# Side chains at the interface of a minibinder and a VOC family protein

The starting design is a helical minibinder of 63 residues, modelled against a VOC family protein from Aerococcaceae.

Target sequence: MTVNPITQSKTNLVTSAVQINALDSANLAGYYQDVIGLTLISEDNGHYVLGTPNQKVLLEIFPTTTREEVRSTGLYHMAFLLPTKADLGTILLHFVRNQVPLTGASNHGYSNALYMDDPEGNGIEIYADKDQSEWDIHEDGLIGGIVEQMDIEDVVKNASQTFDGMPNGTTMEHLHLHVGNLDETRDFYLDVLGLGFKYPMGQAIFMASGDYHHHLGANLWKGSNLPAPVSLDQQGLRASVWEGNQTDYDYVVERLTAHNIPFENSGSQLVFNDNSGLQTIVNLTK

Starting binder sequence: MRKFTKKELEDIYELIKLMLTSYRLGLSPDEQREYWREELGEAFDLMANLTDEDLEALIEAMR

Predicted starting complex, target first:
Amino acid sequence: MTVNPITQSKTNLVTSAVQINALDSANLAGYYQDVIGLTLISEDNGHYVLGTPNQKVLLEIFPTTTREEVRSTGLYHMAFLLPTKADLGTILLHFVRNQVPLTGASNHGYSNALYMDDPEGNGIEIYADKDQSEWDIHEDGLIGGIVEQMDIEDVVKNASQTFDGMPNGTTMEHLHLHVGNLDETRDFYLDVLGLGFKYPMGQAIFMASGDYHHHLGANLWKGSNLPAPVSLDQQGLRASVWEGNQTDYDYVVERLTAHNIPFENSGSQLVFNDNSGLQTIVNLTK
Amino acid sequence: MRKFTKKELEDIYELIKLMLTSYRLGLSPDEQREYWREELGEAFDLMANLTDEDLEALIEAMR
């Protein structure tokens, strides 16, 4: 029973939201409201803030005219964690009734997940966790995952016939990045954000704070040595948004300083780029 | 609560299976919908008209 130190996080940072840039932000916001079922929190000049009925922000959509012309690092998918498997069954039947095409549907061992793309090609995962007693937790601290066919009857059996949108308690619990170098990405998120390494899977890695299976994935599936986005407002990922307490916040400030990484610090928000040129926001929770 | 015939339940279940698997064929969203229509024929119209009562019956059948 010897835990590997790299699996042990040094912070309790969690993802809280994703920001994306859209060529048609109104159309994209419509998709996230009607198909995904997010609640509109606010809109101003093509900037949409979306989340749960009780006002938890999960997604912000910004307008842009800057297309991705050259393949770059960015978002593979954002991931909405539903409170229960029953909620997953409920949204699955919503997709069935509305003939929503999927790009994936899997039992991951620790979760069941549905995948689709939005109208601008951003990947979406919608999932529910299994009880932690079912997770493949290794003695060294790794948490294994699988890709198997979902058990339809199991997922649907406690669903509701009525989908009323993403319920309260839904979180943006992880995201997955296209990166250019897995080792550099691992080192950045372990050293700067204090995440723990959770699992390698071919050309992908998974990292999290605490005992979770992953708050961040990264892969080479778009290619290796990808350049960064040409600008902050390039179509696709604008920022990953994280939150933590004062101890977590101070940890990241110290690490950014020690690594000579430029950052903005308002006292309650850090803004910097990761090793792939992707904007990262860390908010202080009270 | 509406009771489905055995055939109706089999058709709805087959559609769910198609939706969960047809992406493996490399089909676009519109191509997937056309593929479902081709595979199910007249039963595809059942999907377009599912009511809350129909979904209640389906859920109960999955229990």

Binder helix 1 lies across a largely hydrophobic patch that includes target Val96, Ala105 and Ile152. Helices 2 and 3 meet the target loop carrying Gln99 and Pro101. The binder's next loop hydrogen-bonds to target Arg97, and helix 4 runs past target Leu93 and the stretch from Glu153 to Gln161.

All structures and changes in binding described here come from computation, not experiment. Each candidate is compared with the reference, the best design so far.

## Helix 4 and the loop before it

The first candidate changes binder Leu55 to Met and Arg63 to Lys. Leu55 rests against target Leu93, Arg97 and Gln161, while Arg63 hydrogen-bonds to the backbone of target Lys157.

The pair ranks better and becomes the reference. Met55 keeps target Leu93 and Arg97 and trades Gln161 for Thr162, whereas Lys63 only grazes the surface. Binder Met47 and Met62 gain contacts with target Arg97 and Leu93, respectively. Flexible methionine may help the helix settle, though neither substitution is tested alone.

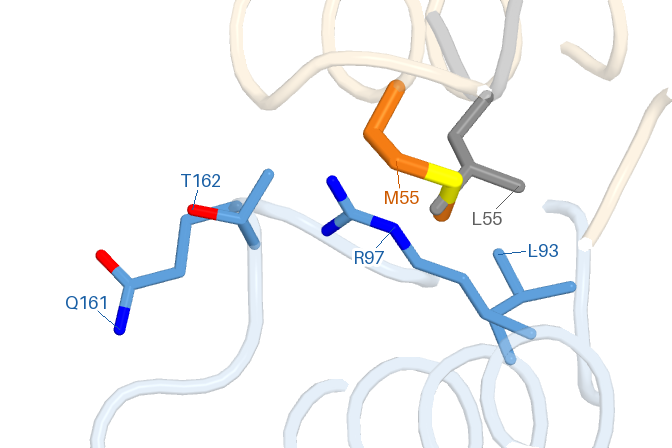
Binder Leu55 (gray) to Met (orange), with target Leu93, Arg97, Gln161 and Thr162 in blue. The close-ups each come from a single predicted structure, whose polar contacts are dashed; only those that persist from model to model count as bonds in the text.

Next comes Met55 to Glu, at that same site against target Leu93, Arg97 and Thr162. This candidate scores far below the reference, and no reliable binding pose emerges. Although an arginine is close, the site probably needs a nonpolar side chain, since burying a carboxylate beside leucine is costly.

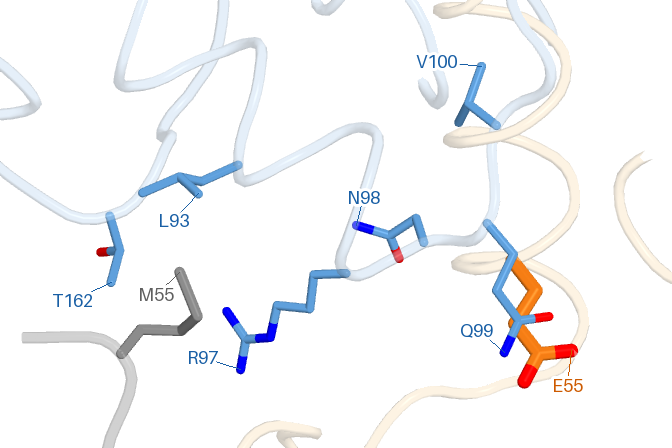
Met55 to Glu, overlaid on the reference pose, with target Leu93, Arg97 and Thr162.

Binder Leu50 hydrogen-bonds to target Arg97 through its backbone. Changing Leu50 to Phe is predicted to impair binding, so leucine stays. The backbone bond survives and helix 4 gains contacts with target Gln161 and Thr162, but binder Tyr13, Met47 and Met62 lose theirs with target Val156, Arg97 and Leu93, respectively. The bulkier ring may shift how the binder sits.

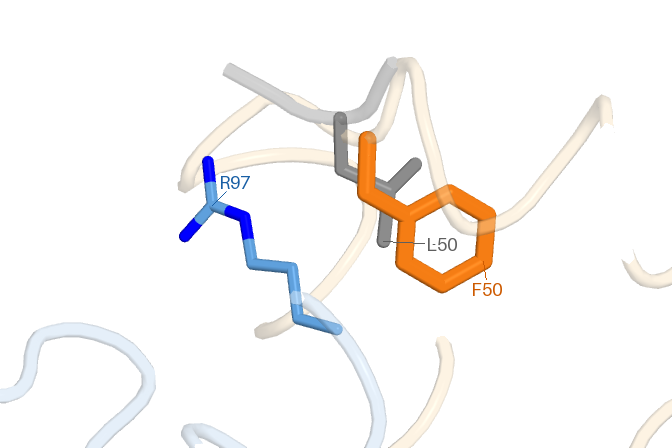
Leu50 to Phe, with target Arg97.

## Helix 1 and the surrounding contacts

One candidate combines Leu20 to Ala, Asp52 to Thr and Met62 to Gln. Leu20 touches target Leu102, Ala105 and Ile152, Asp52 forms a salt bridge with target Arg97, and Met62 lies against target Leu93 and Val156.

It ranks far worse and cannot be placed on the target with confidence. Reduced hydrophobic packing and removal of the charge pair could both contribute.

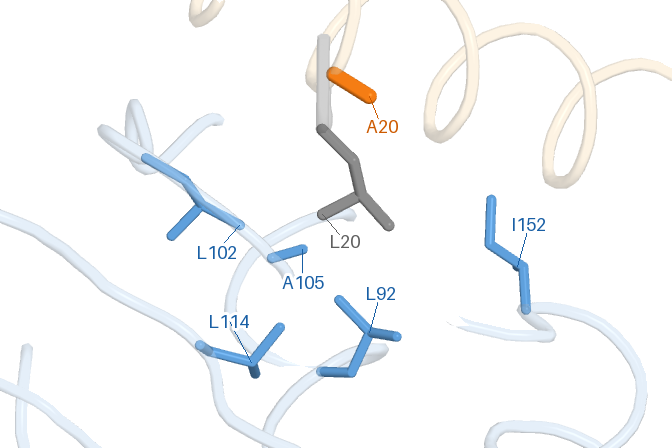
Leu20 to Ala, overlaid on the reference pose, with target Leu102, Ala105 and Ile152.

Binder Tyr23 covers Thr103 and Gly104 on a target strand. On its own, Tyr23 to Leu is predicted to be severely damaging, and the pose becomes uncertain. Glycine leaves the strand's backbone exposed, and a flat ring plausibly covers such a surface better than branched leucine.

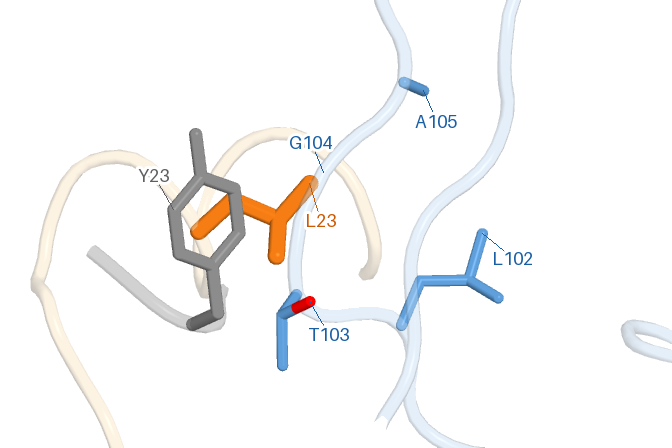
Tyr23 to Leu, with target Leu102, Thr103, Gly104 and Ala105.

Arg33 to Gln is paired with Ile59 to Met. Arg33 hydrogen-bonds to the backbone of target Gln99 and leans on Pro101, while Ile59 sits against target Ala159, Ser160 and Gln161.

The result falls far below the reference, without a dependable pose. Glutamine may be too short to keep the hydrogen bond, or methionine may fit its loop poorly; the pair cannot tell us which.

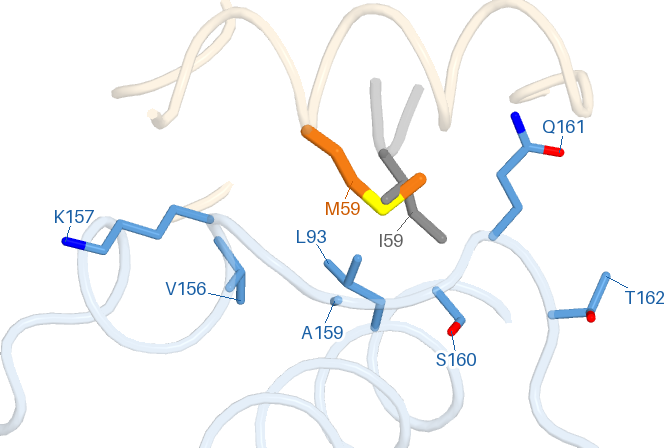
Ile59 to Met, with target Leu93, Ala159, Ser160 and Gln161.

Another candidate carries Tyr23 to Ala, Ala48 to Leu and Ile59 to Leu. Tyr23 and Ile59 make the strand and loop contacts just described, and Ala48 only skims target Arg97 and Gln99.

Together they are predicted to impair binding greatly. Leu48 reaches target Gln99 and Leu59 keeps the loop contacts, but Ala23 loses target Gly104, and binder Tyr13, Met47 and Met62 also lose packing. Removing the ring is a likely cause, given the leucine result at position 23, though the other substitutions may share the blame.

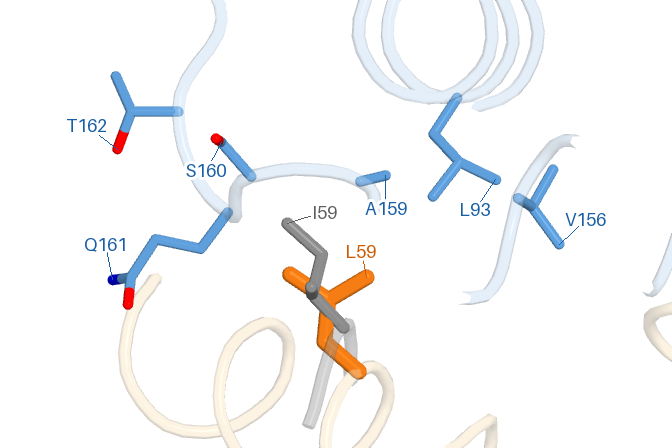
Ile59 to Leu, with target Ala159, Ser160 and Gln161.

## Charged and polar edges

Asp52 to Arg reverses the charge of the binder residue paired with target Arg97. It ranks far worse, leaving the reference unchanged, and yields no trustworthy pose. The likely reason is that repulsion between arginines replaces a salt bridge.

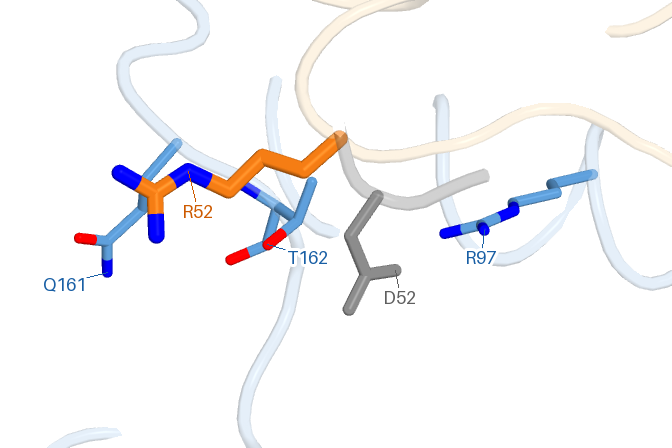
Asp52 to Arg, overlaid on the reference pose, with target Arg97, Gln161 and Thr162.

In helix 2, binder Pro29 touches target Pro101. Pro29 to Asp is predicted to improve binding and is carried forward. Asp29 touches the same proline, so the contacts do not explain the gain. Aspartate often stabilizes the start of a helix, which might matter here.

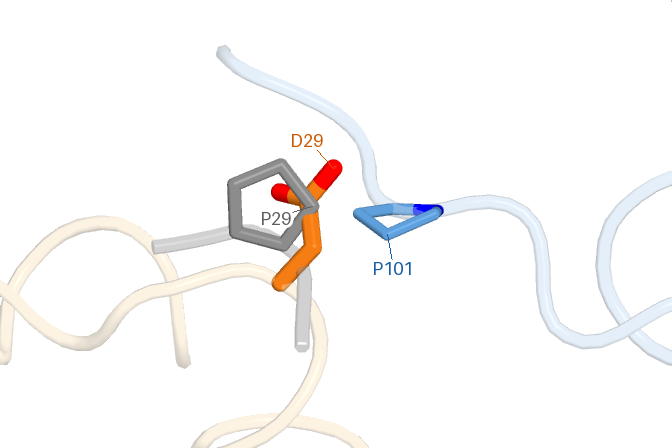
Pro29 to Asp, with target Pro101.

Glu10 to Asp, Lys17 to Arg and Glu56 to Asp arrive together, each preserving charge. Glu10 has no lasting contact with the target, Lys17 lies on target Ile152, and Glu56 just brushes target Thr162.

This candidate scores above the reference and replaces it. Asp56 now hydrogen-bonds to target Thr162, Arg17 stays on target Ile152, and Asp10 remains unengaged. The shorter acid at position 56 may be better placed for the threonine, although its effect is not isolated.

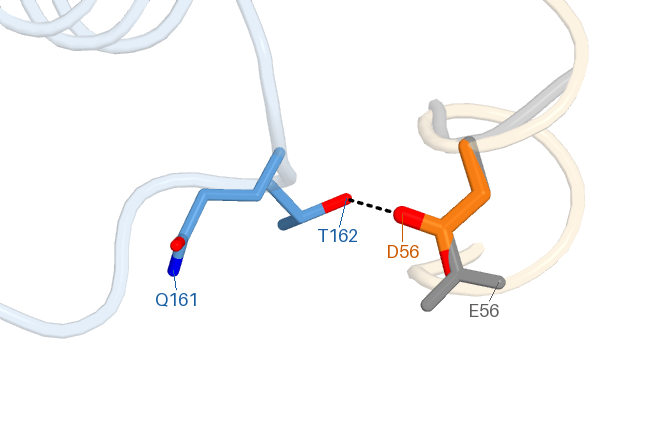
Glu56 to Asp, with target Gln161 and Thr162.

## The target's strand and neighboring helices

Tyr23 to Phe removes a hydroxyl from the ring over target Thr103 and Gly104, while Phe44 to Tyr adds one to the ring beside target Gln99. The pair is predicted to be tolerated, ranking about level with the reference, and is not adopted. Both rings keep their partners, suggesting that neither hydroxyl matters much.

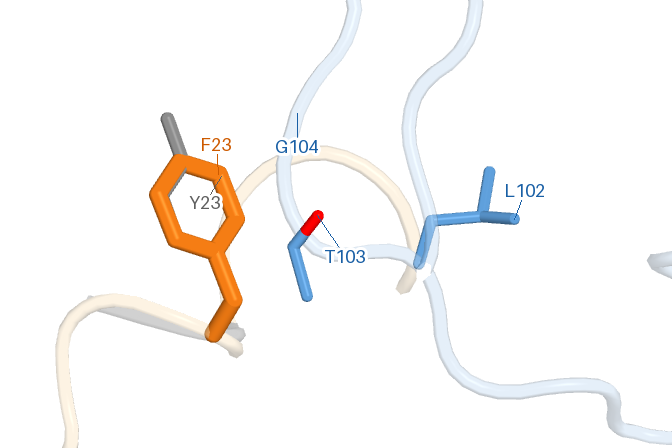
Tyr23 to Phe, with target Leu102, Thr103 and Gly104.

The next candidate has Tyr23 to His, Leu40 to Glu and Met62 to Phe. Tyr23 covers the target strand, Leu40 makes no consistent target contact, and Met62 meets target Leu93 and Val156.

The combination is predicted to be advantageous and becomes the reference. His23 rests on target Thr103 and hydrogen-bonds to its backbone, though it no longer covers Gly104. Phe62 keeps methionine's partners, and Glu40 stays off the interface. Binder Leu15 now reaches target Val96, and binder Arg17 forms a salt bridge with target Glu153. A ring that can bond to the strand and a larger hydrophobic face at position 62 may both help, but the credit cannot be divided.

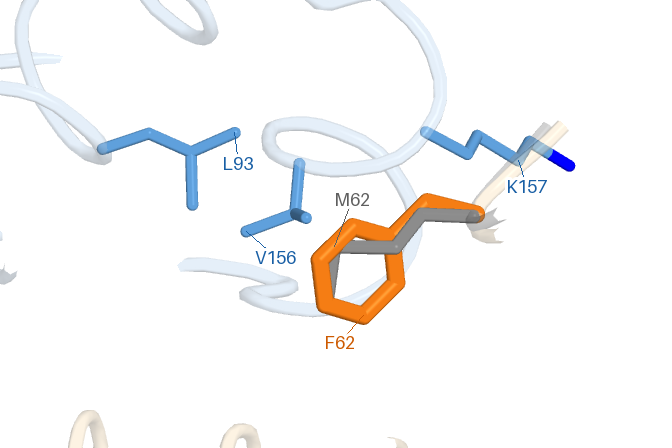
Met62 to Phe, with target Leu93, Val156 and Lys157.

Tyr13 to Ile is tried with Leu20 to Val and Asp56 to Ser. Tyr13 contacts target Ile152, Glu153 and Val156, Leu20 contacts target Leu102, Ala105 and Ile152, and Asp56 bonds to target Thr162.

The candidate scores about the same, so the reference stands. Ile13 keeps tyrosine's partners, Val20 sits on target Gly104 and Ala105, and Ser56 loses the hydrogen bond. Binder Arg17 loses its salt bridge and binder Asp10 nears the like-charged target Glu153, but binder Met19 gains a backbone hydrogen bond with target Leu102. The gains and losses may roughly cancel.

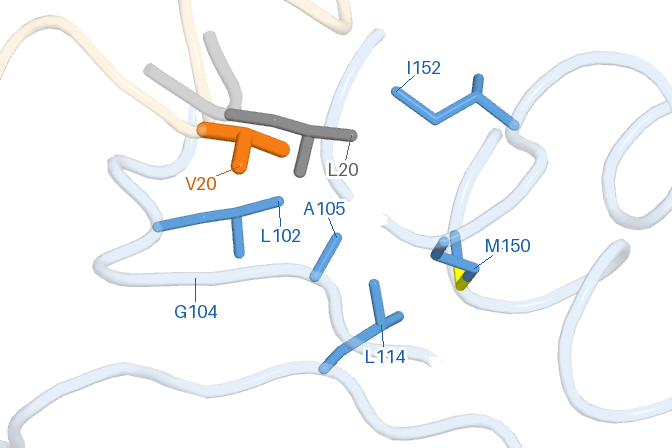
Leu20 to Val, with target Leu102, Gly104, Ala105 and Ile152.

A further candidate combines Met19 to Gln, Asp29 to Pro and Met55 to Ile. Met19 lies against target Val96 and Gln99, Asp29 against target Pro101, and Met55 against target Leu93, Arg97 and Thr162.

It ranks far worse and is set aside. Gln19 keeps only target Val96, Pro29 still meets target Pro101, and binder Ile55 and Phe62 both lose target Leu93. Binder Arg17 also loses its salt bridge. New contacts with target Thr162 apparently cannot compensate. Poorer hydrophobic packing and the reversal of the earlier gain at position 29 may each play a part.

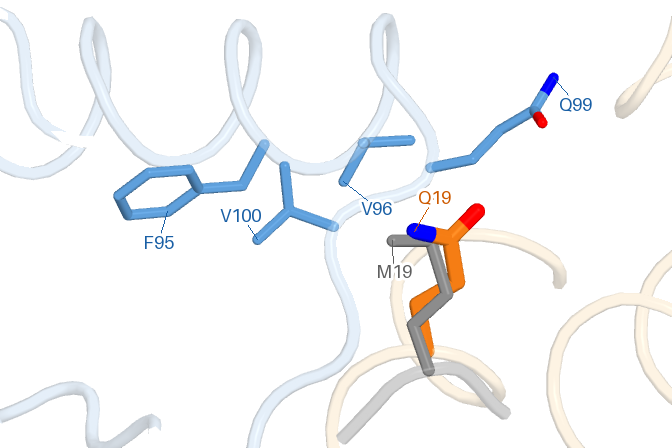
Met19 to Gln, with target Phe95, Val96, Gln99 and Val100.

## The whole interface

The best design overall carries Glu10 to Asp, Lys17 to Arg, Tyr23 to His, Pro29 to Asp, Leu40 to Glu, Leu55 to Met, Glu56 to Asp, Met62 to Phe and Arg63 to Lys. It ranks far better than the start, and its interface is predicted with confidence.

Final binder sequence: MRKFTKKELDDIYELIRLMLTSHRLGLSDDEQREYWREEEGEAFDLMANLTDEDMDALIEAFK

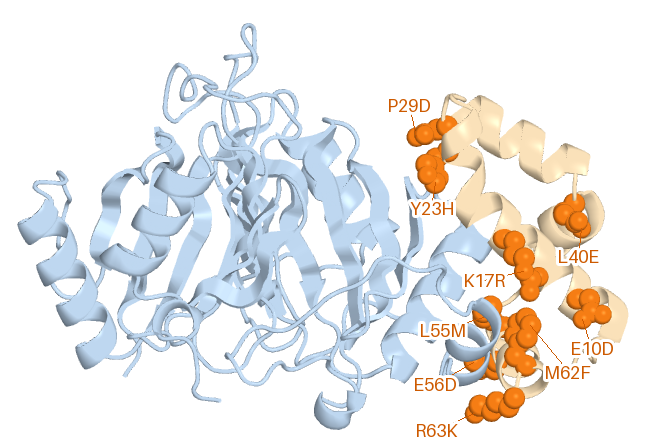
The final complex, with the target pale blue, the binder pale orange and side chains that differ from the start as orange spheres.

The predictions favor a binder that covers target Leu93, Val96, Ile152 and Val156 with nonpolar side chains, here at binder positions 13, 15, 16, 19, 20, 47, 55 and 62. At position 23 they favor a ring against the target strand: histidine appears in the best design, and tyrosine and phenylalanine also seem to fit.

Around this core, the favored design has Asp52 paired with target Arg97, Arg17 paired with target Glu153, Asp56 bonded to target Thr162, and aspartate in place of proline at position 29. It also retains Arg33 and Ile59 against the target's loops. Several of these preferences rest only on combined substitutions.

The clearest things to avoid, each predicted to be damaging alone, are glutamate at binder position 55, arginine at 52, leucine at 23 and, less severely, phenylalanine at 50.